Scientist: Which surface does this antibody Fv cover on MftB, the bacterial mycofactocin biosynthesis chaperone?
Target: MNDFTEFSSFRLAEGIQVRREKFGLLFYNYRGPRIYFVPSKKLIDDDFFDGKQTIGQLIDSIQSEHALPRKKIEHSLKTIFQTLEDKGLING
Starting design: VH: EVQLVESGGGLVQPGGSLRLSCAASGYTPSYYNDNWVRQAPGKGLEWVGDIRHHTDKTNYNQNFKDRFTISRDKSKNTAYLQMNSLRAEDTAVYYCARGGYDDPRDELKFYWGQGTLVTVSS VL: DIQMTQSPSSLSASVGDRVTITCRASESVDNGIEDQLNWFQQKPGKAPKLLIYSADSLQSGVPSRFSGSGSGTDFTLTISSLQPEDFATYYCHQYLSGDMAFGQGTKVEIK

In silico complex, binder last:
């Protein structure tokens, strides 16, 4: 189940785009209809999926802005990313 | 355990200024914020504002309309509340409080000082 | 700004009673991971003491008769069997980054 580490990073799958919305992230085909919405509020920027930032760095960024325990952030993010990978929206 | 000690309270005339200090000692979490919270006599708790340790970002209760400024000195582990243009309604006990998670236990901790009294009176 | 409204403002109760205090936020206090809602107890002349964090998590050393519940905008503090040391003022507190606020408080008195 737990394929991801704090050193993992992600890229959008081919043909997939992401846009930040008020209540989360919208993943969609470049010219197609809406595909999938992640209700993450402002926790994850849409540019996270360029492969340059690790999960660990994202967790640090969230903790610098919010009073949240690290393990809870890690669990929530890994669940989101596993779902996105299972749906073919991102690649690790 | 974090220990917080406020100082700098006292009697000041309306229109005056006062700087409060909050000196911290003991354990310091990796991520925390220092809060100023006041309580007028017989009244409830009112959040004044905070400063985040990692970013030095400050946030304020809008009721204070730029009269109060929060800062800190990292070398002294001390947060400050600068209060200007003081009014009678600013009379209160001012607390500092440090909030952050204790990473080994994933438990939110909120440490409070004893409070310092500010009296604004002619 | 998120406003926090507590109910009731005060109550009188006997030792052994079940006491319920409610807190309503003008907007959701959920940040995408948890509800950021605390309950504090304050006795006269003392600094507040954290009882409950993250809406329903009991702080270490706080008696199990205290519990928190609720989500989003509506939250409840329950004292299952009121004890003499529980007569105090209770505050809900939302601690979303940049928008912290306390409720107006609920004074619990012995009947």

Colleague: Mainly two helical stretches and the loop between them, from Gln63 to Ser76, plus a loop around Lys41. Numbering runs sequentially along each chain, and residues not marked heavy or light are the target's. The structures are computed, and every effect on binding is a judgment from a modelled interface, not a measurement.

Scientist: What does heavy Y101N do?

Colleague: It is predicted to impair binding severely. Heavy Tyr101, in CDR-H3, lies against Ala67, Leu68 and Pro69, and with asparagine no reliable pose emerges. A small polar amide probably cannot cover this nonpolar patch as the ring does.

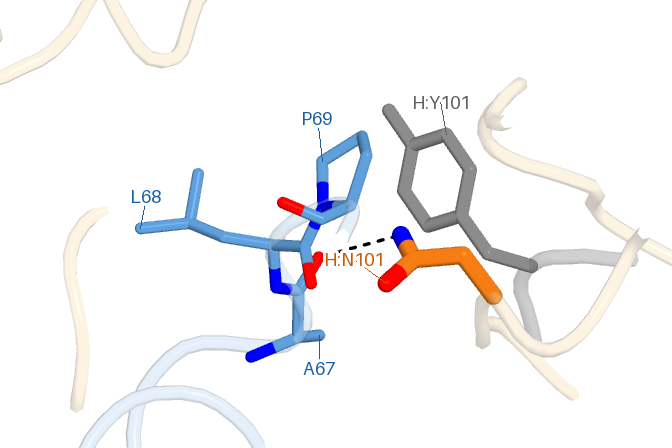
Heavy Y101N beside Ala67, Leu68 and Pro69, with the old side chain gray, the new one orange and target residues blue. These views use one predicted model apiece and draw its polar contacts as dashes; the text counts only contacts that most of the models share.

Scientist: And heavy R52I/Y101R/D106Y?

Colleague: Predicted binding is far weaker. In the baseline, still the starting design, heavy Arg52 meets Glu65, heavy Tyr101 covers the nonpolar patch, and heavy Asp106 touches Pro69 and Lys71. The variant has no dependable placement. Losing the ring may matter again, but the substitutions cannot be separated.

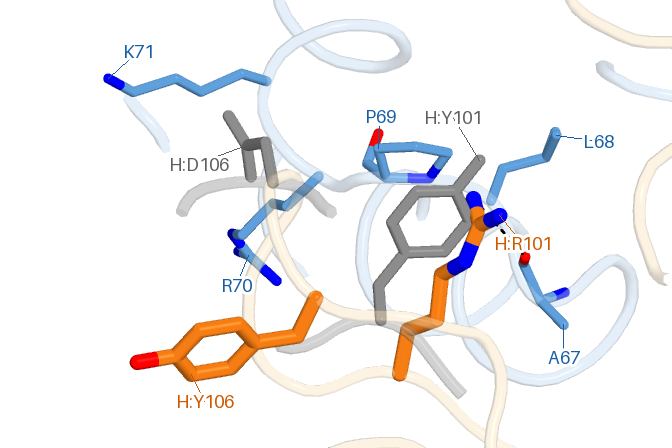
Heavy Y101R/D106Y with target residues Ala67 through Lys71.

Scientist: What about light Q36V?

Colleague: The predicted effect is strongly negative. Light Gln36, in CDR-L1, hydrogen-bonds to the backbone of Ala67. Valine is shorter and has no polar group to do that, which may be why the complex becomes uncertain.

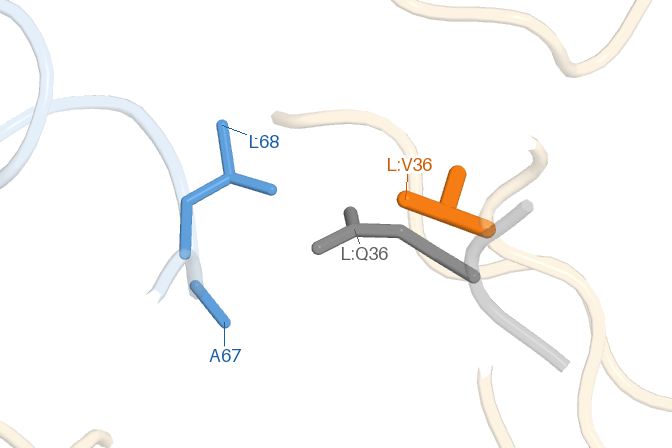
Light Q36V near Ala67 and Leu68.

Scientist: How does light D30K/G32M/E34D fare?

Colleague: Predicted affinity is lower. Light Met32 reaches Ser40, Leu43, Ile44, Leu77 and Ile80 and forms a backbone hydrogen bond with Ser76, where glycine hardly made contact. Light Asp34 keeps the Lys72 salt bridge, and light Asn31 gains Leu43. But light Lys30 loses the backbone hydrogen bond with Lys41, light Ile33 leaves Leu43 and Leu68, and light Gln36 releases Ala67. The new packing seems to come at the expense of existing anchors.

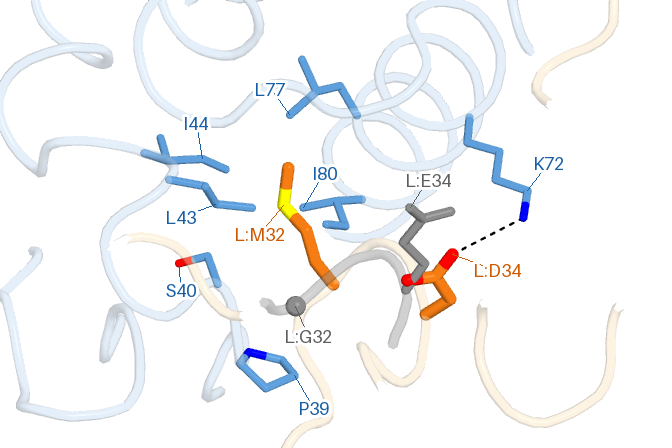
Light G32M/E34D with Ser40, Leu43, Ile44, Lys72, Leu77 and Ile80.

Scientist: What happens with heavy G99I?

Colleague: This is expected to be a much weaker binder. Heavy Gly99 has no consistent target contact, so contacts don't explain why the pose becomes unreliable. Perhaps CDR-H3 needs glycine's small size or flexibility there.

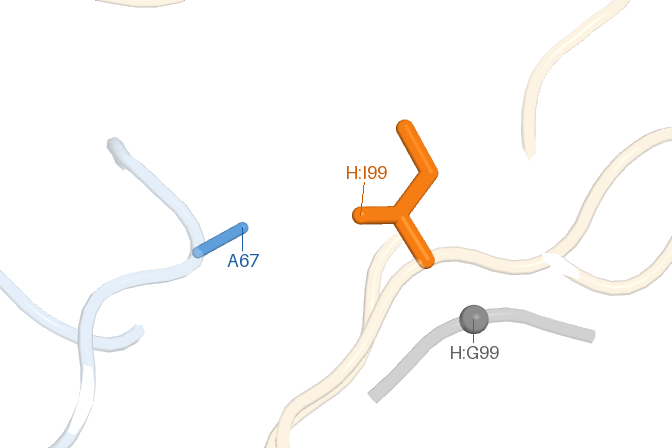
Heavy G99I shown with Ala67.

Scientist: And heavy H54Q with light E34D/S97T?

Colleague: Together they are predicted to improve binding, and this variant becomes the baseline. Heavy Gln54 rests on Ser64, as histidine did. The shorter light Asp34 gives up Leu68 but packs against Lys72 and keeps that salt bridge. Light Thr97, in CDR-L3, retains serine's hydrogen bond to the Glu65 backbone and adds one to His66. That bond may help, though no substitution is isolated.

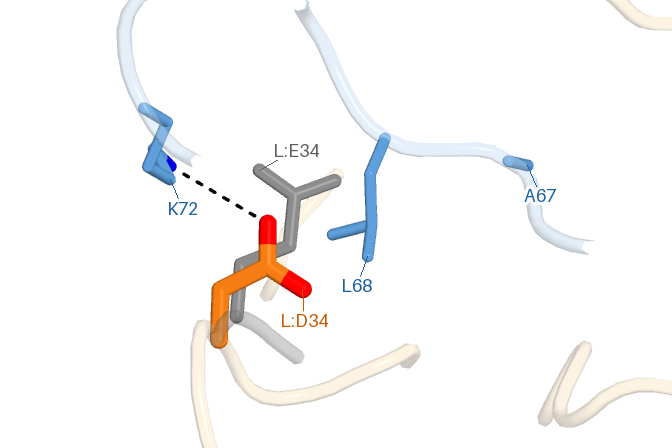
Light E34D with Ala67, Leu68 and Lys72.

Scientist: What does heavy D103E/D106M do?

Colleague: Predicted binding is stronger, and both substitutions are carried forward. Heavy Asp103 had no lasting contact, whereas the longer glutamate hydrogen-bonds to Gln63 and the Arg70 backbone and packs against Pro69. Heavy Met106 keeps aspartate's contacts with Pro69 and Lys71. Elsewhere, light Glu27 gains Phe23 and a salt bridge with Lys41. Glutamate's reach is a plausible cause, but the credit belongs to the pair.

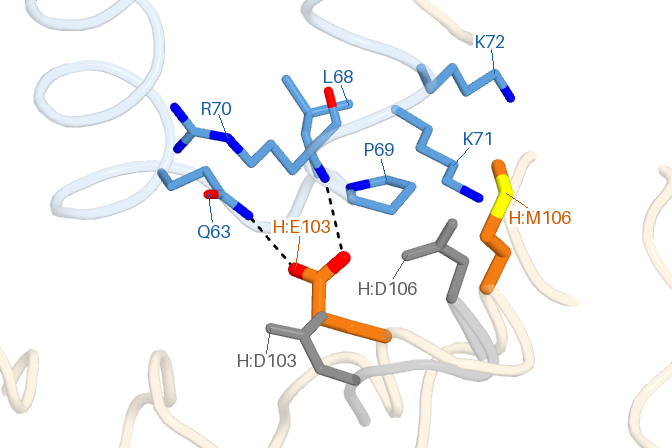
Heavy D103E/D106M with Gln63 and Leu68 through Lys72.

Scientist: How about heavy R52K/Q54R with light L96G?

Colleague: Predicted affinity is much lower. Heavy Arg52, in CDR-H2, hydrogen-bonds to the Glu65 backbone and packs against Glu65 and His66; lysine keeps only the Glu65 packing. Heavy Arg54 scarcely reaches Ser64, and light position 96 trades a faint touch on Lys41 for faint ones on Glu65 and His66. Light Gln36 and light Thr97 also lose their bonds to the target backbone, suggesting that the whole grip on this stretch loosens.

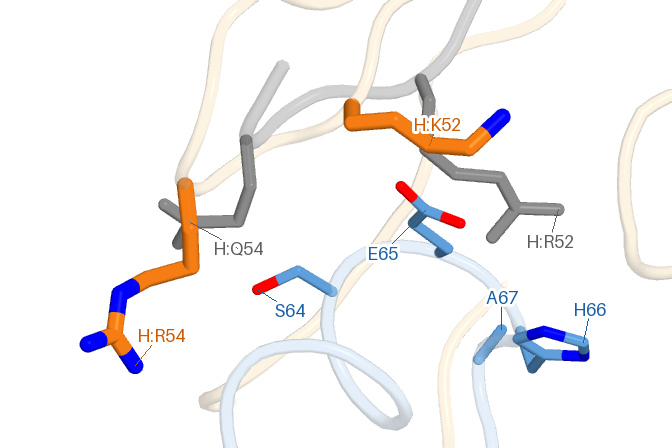
Heavy R52K/Q54R with Ser64, Glu65, His66 and Ala67.

Scientist: What about light I33L?

Colleague: The predicted effect is sharply negative. Light Ile33 nestles among Leu43, Leu68, Lys72, Ile73 and Ser76, and leucine yields no trustworthy pose. The two have the same size and similar hydrophobicity, so shape probably matters: isoleucine branches closer to the backbone.

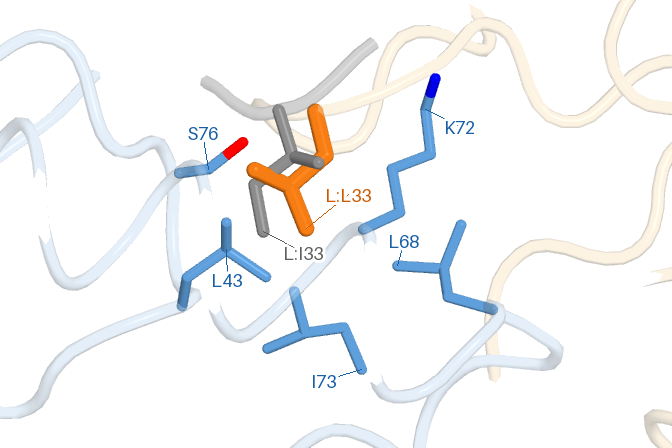
Light I33L among Leu43, Leu68, Lys72, Ile73 and Ser76.

Scientist: And heavy Y101L with light N31K/Y95D?

Colleague: Predicted binding is far weaker, with no settled pose. Leucine replaces the ring over Ala67, Leu68 and Pro69, while charges replace light Asn31 beside Leu43 and light Tyr95 beside Ala67. Charges next to nonpolar residues could be costly, so this doesn't show whether leucine alone would serve.

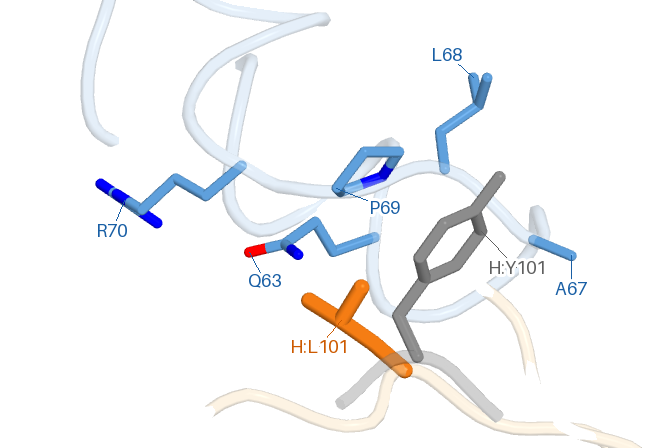
Heavy Y101L laid onto the baseline pose, with Gln63 and Ala67 through Arg70.

Scientist: How does light I33H fare?

Colleague: It is predicted to impair binding greatly. The complex is again poorly defined. A flat, polar imidazole presumably suits the largely hydrophobic pocket around Leu43, Leu68 and Ile73 less well than isoleucine does.

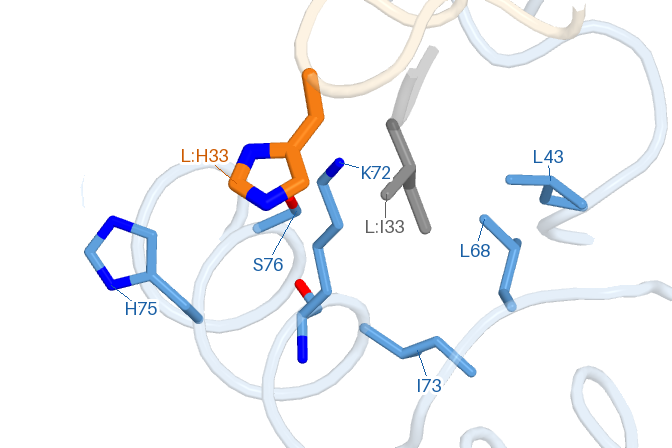
Light I33H laid onto the baseline pose, with Leu43, Leu68, Lys72, Ile73, His75 and Ser76.

Scientist: What about light D30M/G32A/I33V?

Colleague: Predicted affinity is essentially unchanged, so the baseline stays. Light Val33 holds Leu68, Lys72 and Ile73 but lets go of Leu43 and Ser76. Light Ala32 now rests on Ser40, light Met30 only brushes Pro39 and Lys41, and light Asn31 gains Lys41, while heavy Lys57 loses its packing against Glu65. Valine branches like isoleucine, which may explain its tolerance, although its neighbors could be compensating.

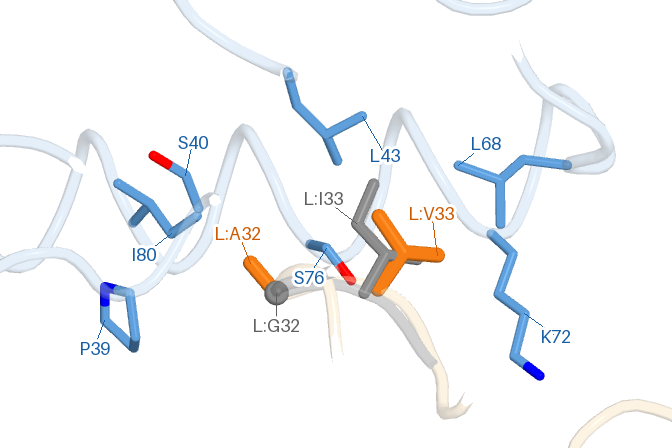
Light G32A/I33V with Ser40, Leu43, Leu68, Lys72 and Ser76.

Scientist: And light S28F/I33T?

Colleague: That is expected to be a far weaker binder, and its placement is uncertain. Light Ser28 makes a backbone hydrogen bond with Lys41, which a bulky ring might disturb. Threonine has valine's shape but brings a hydroxyl into the hydrophobic pocket. Either could be responsible.

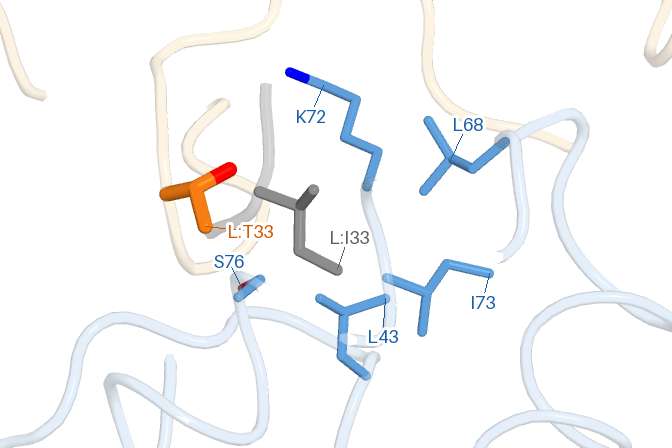
Light I33T with Leu43, Leu68, Lys72, Ile73 and Ser76.

Scientist: What does light S28L/N31Y/Y95L do?

Colleague: Predicted binding is much weaker. Larger side chains replace light Ser28 at Lys41 and light Asn31 at Leu43, and the ring of light Tyr95 is taken from Ala67. Crowding or lost packing could explain it, but without a credible pose neither can be confirmed.

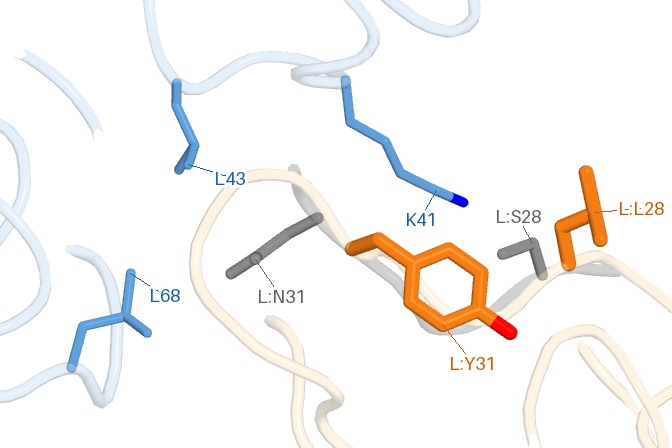
Light S28L/N31Y laid onto the baseline pose, with Lys41, Leu43 and Leu68.

Scientist: How about light S28N/Y95L/T97V?

Colleague: The predicted effect is heavily negative, and no convincing pose forms. Valine lacks the hydroxyl of light Thr97, the residue that hydrogen-bonds to Glu65 and His66. Light Ser28 and light Tyr95 are replaced too, so their contacts with Lys41 and Ala67 may also suffer, and the blame cannot be divided.

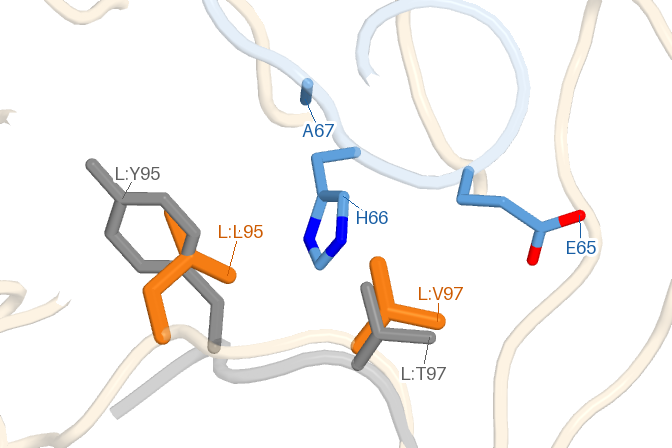
Light Y95L/T97V with Glu65, His66 and Ala67.

Scientist: And light D30F?

Colleague: Predicted affinity is higher, making this the new baseline. Light Asp30 only grazes Lys41 in the previous baseline, whereas phenylalanine packs against Pro39. Light Asn31 also gains a backbone-to-backbone hydrogen bond with Lys41, though heavy Lys57 loses packing against Glu65. Aromatic rings pair well with proline, which probably contributes to the gain.

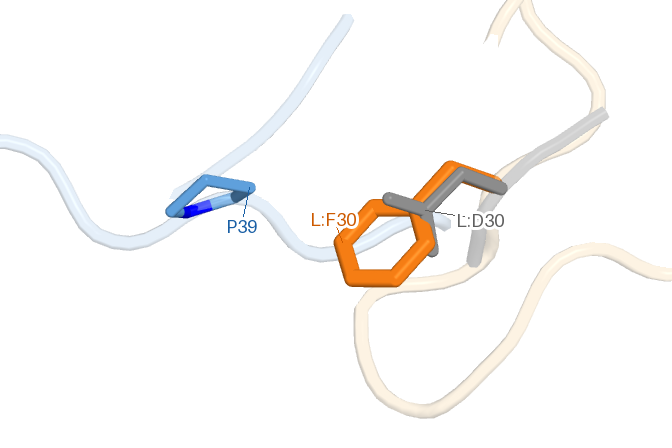
Light D30F beside Pro39.

Scientist: Which design comes out best overall?

Colleague: That one, with heavy H54Q/D103E/D106M and light D30F/E34D/S97T. Its modelled interface is confident, and its predicted binding is far stronger than the starting design's.
Final design: VH: EVQLVESGGGLVQPGGSLRLSCAASGYTPSYYNDNWVRQAPGKGLEWVGDIRHQTDKTNYNQNFKDRFTISRDKSKNTAYLQMNSLRAEDTAVYYCARGGYDEPRMELKFYWGQGTLVTVSS VL: DIQMTQSPSSLSASVGDRVTITCRASESVFNGIDDQLNWFQQKPGKAPKLLIYSADSLQSGVPSRFSGSGSGTDFTLTISSLQPEDFATYYCHQYLTGDMAFGQGTKVEIK

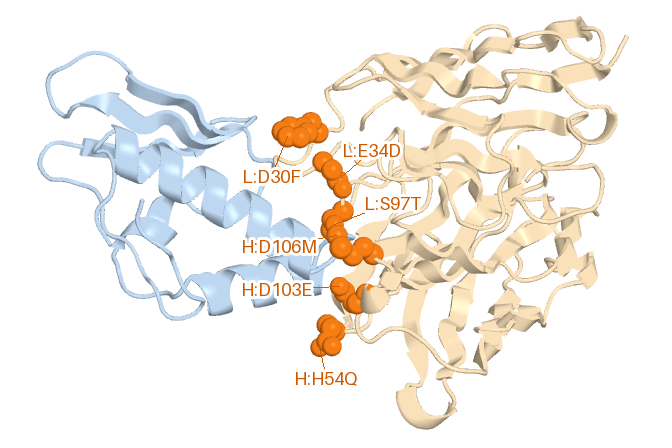
The final complex, with the target pale blue, the binder pale orange and side chains that differ from the start as orange spheres.

Scientist: So what does this target want from a binder?

Colleague: The predictions favor nonpolar cover combined with hydrogen bonds to the target's backbone. Single substitutions give the clearest evidence: tyrosine at heavy 101 over Ala67, Leu68 and Pro69, isoleucine at light 33 in the hydrophobic pocket, glutamine at light 36 bonding to Ala67, phenylalanine at light 30 against Pro39, and glycine at heavy 99.

Combined variants give more tentative support to arginine at heavy 52 and threonine at light 97 along Glu65 and His66, glutamate at heavy 103 reaching Gln63 and Arg70, an acid at light 34 for Lys72, tyrosine at light 95 against Ala67, and serine at light 28 beside Lys41.

They disfavor polar or differently branched side chains at light 33, a small polar residue at heavy 101, bulk at heavy 99, and new packing that costs the hydrogen bonds to the backbone of Glu65 or Ala67.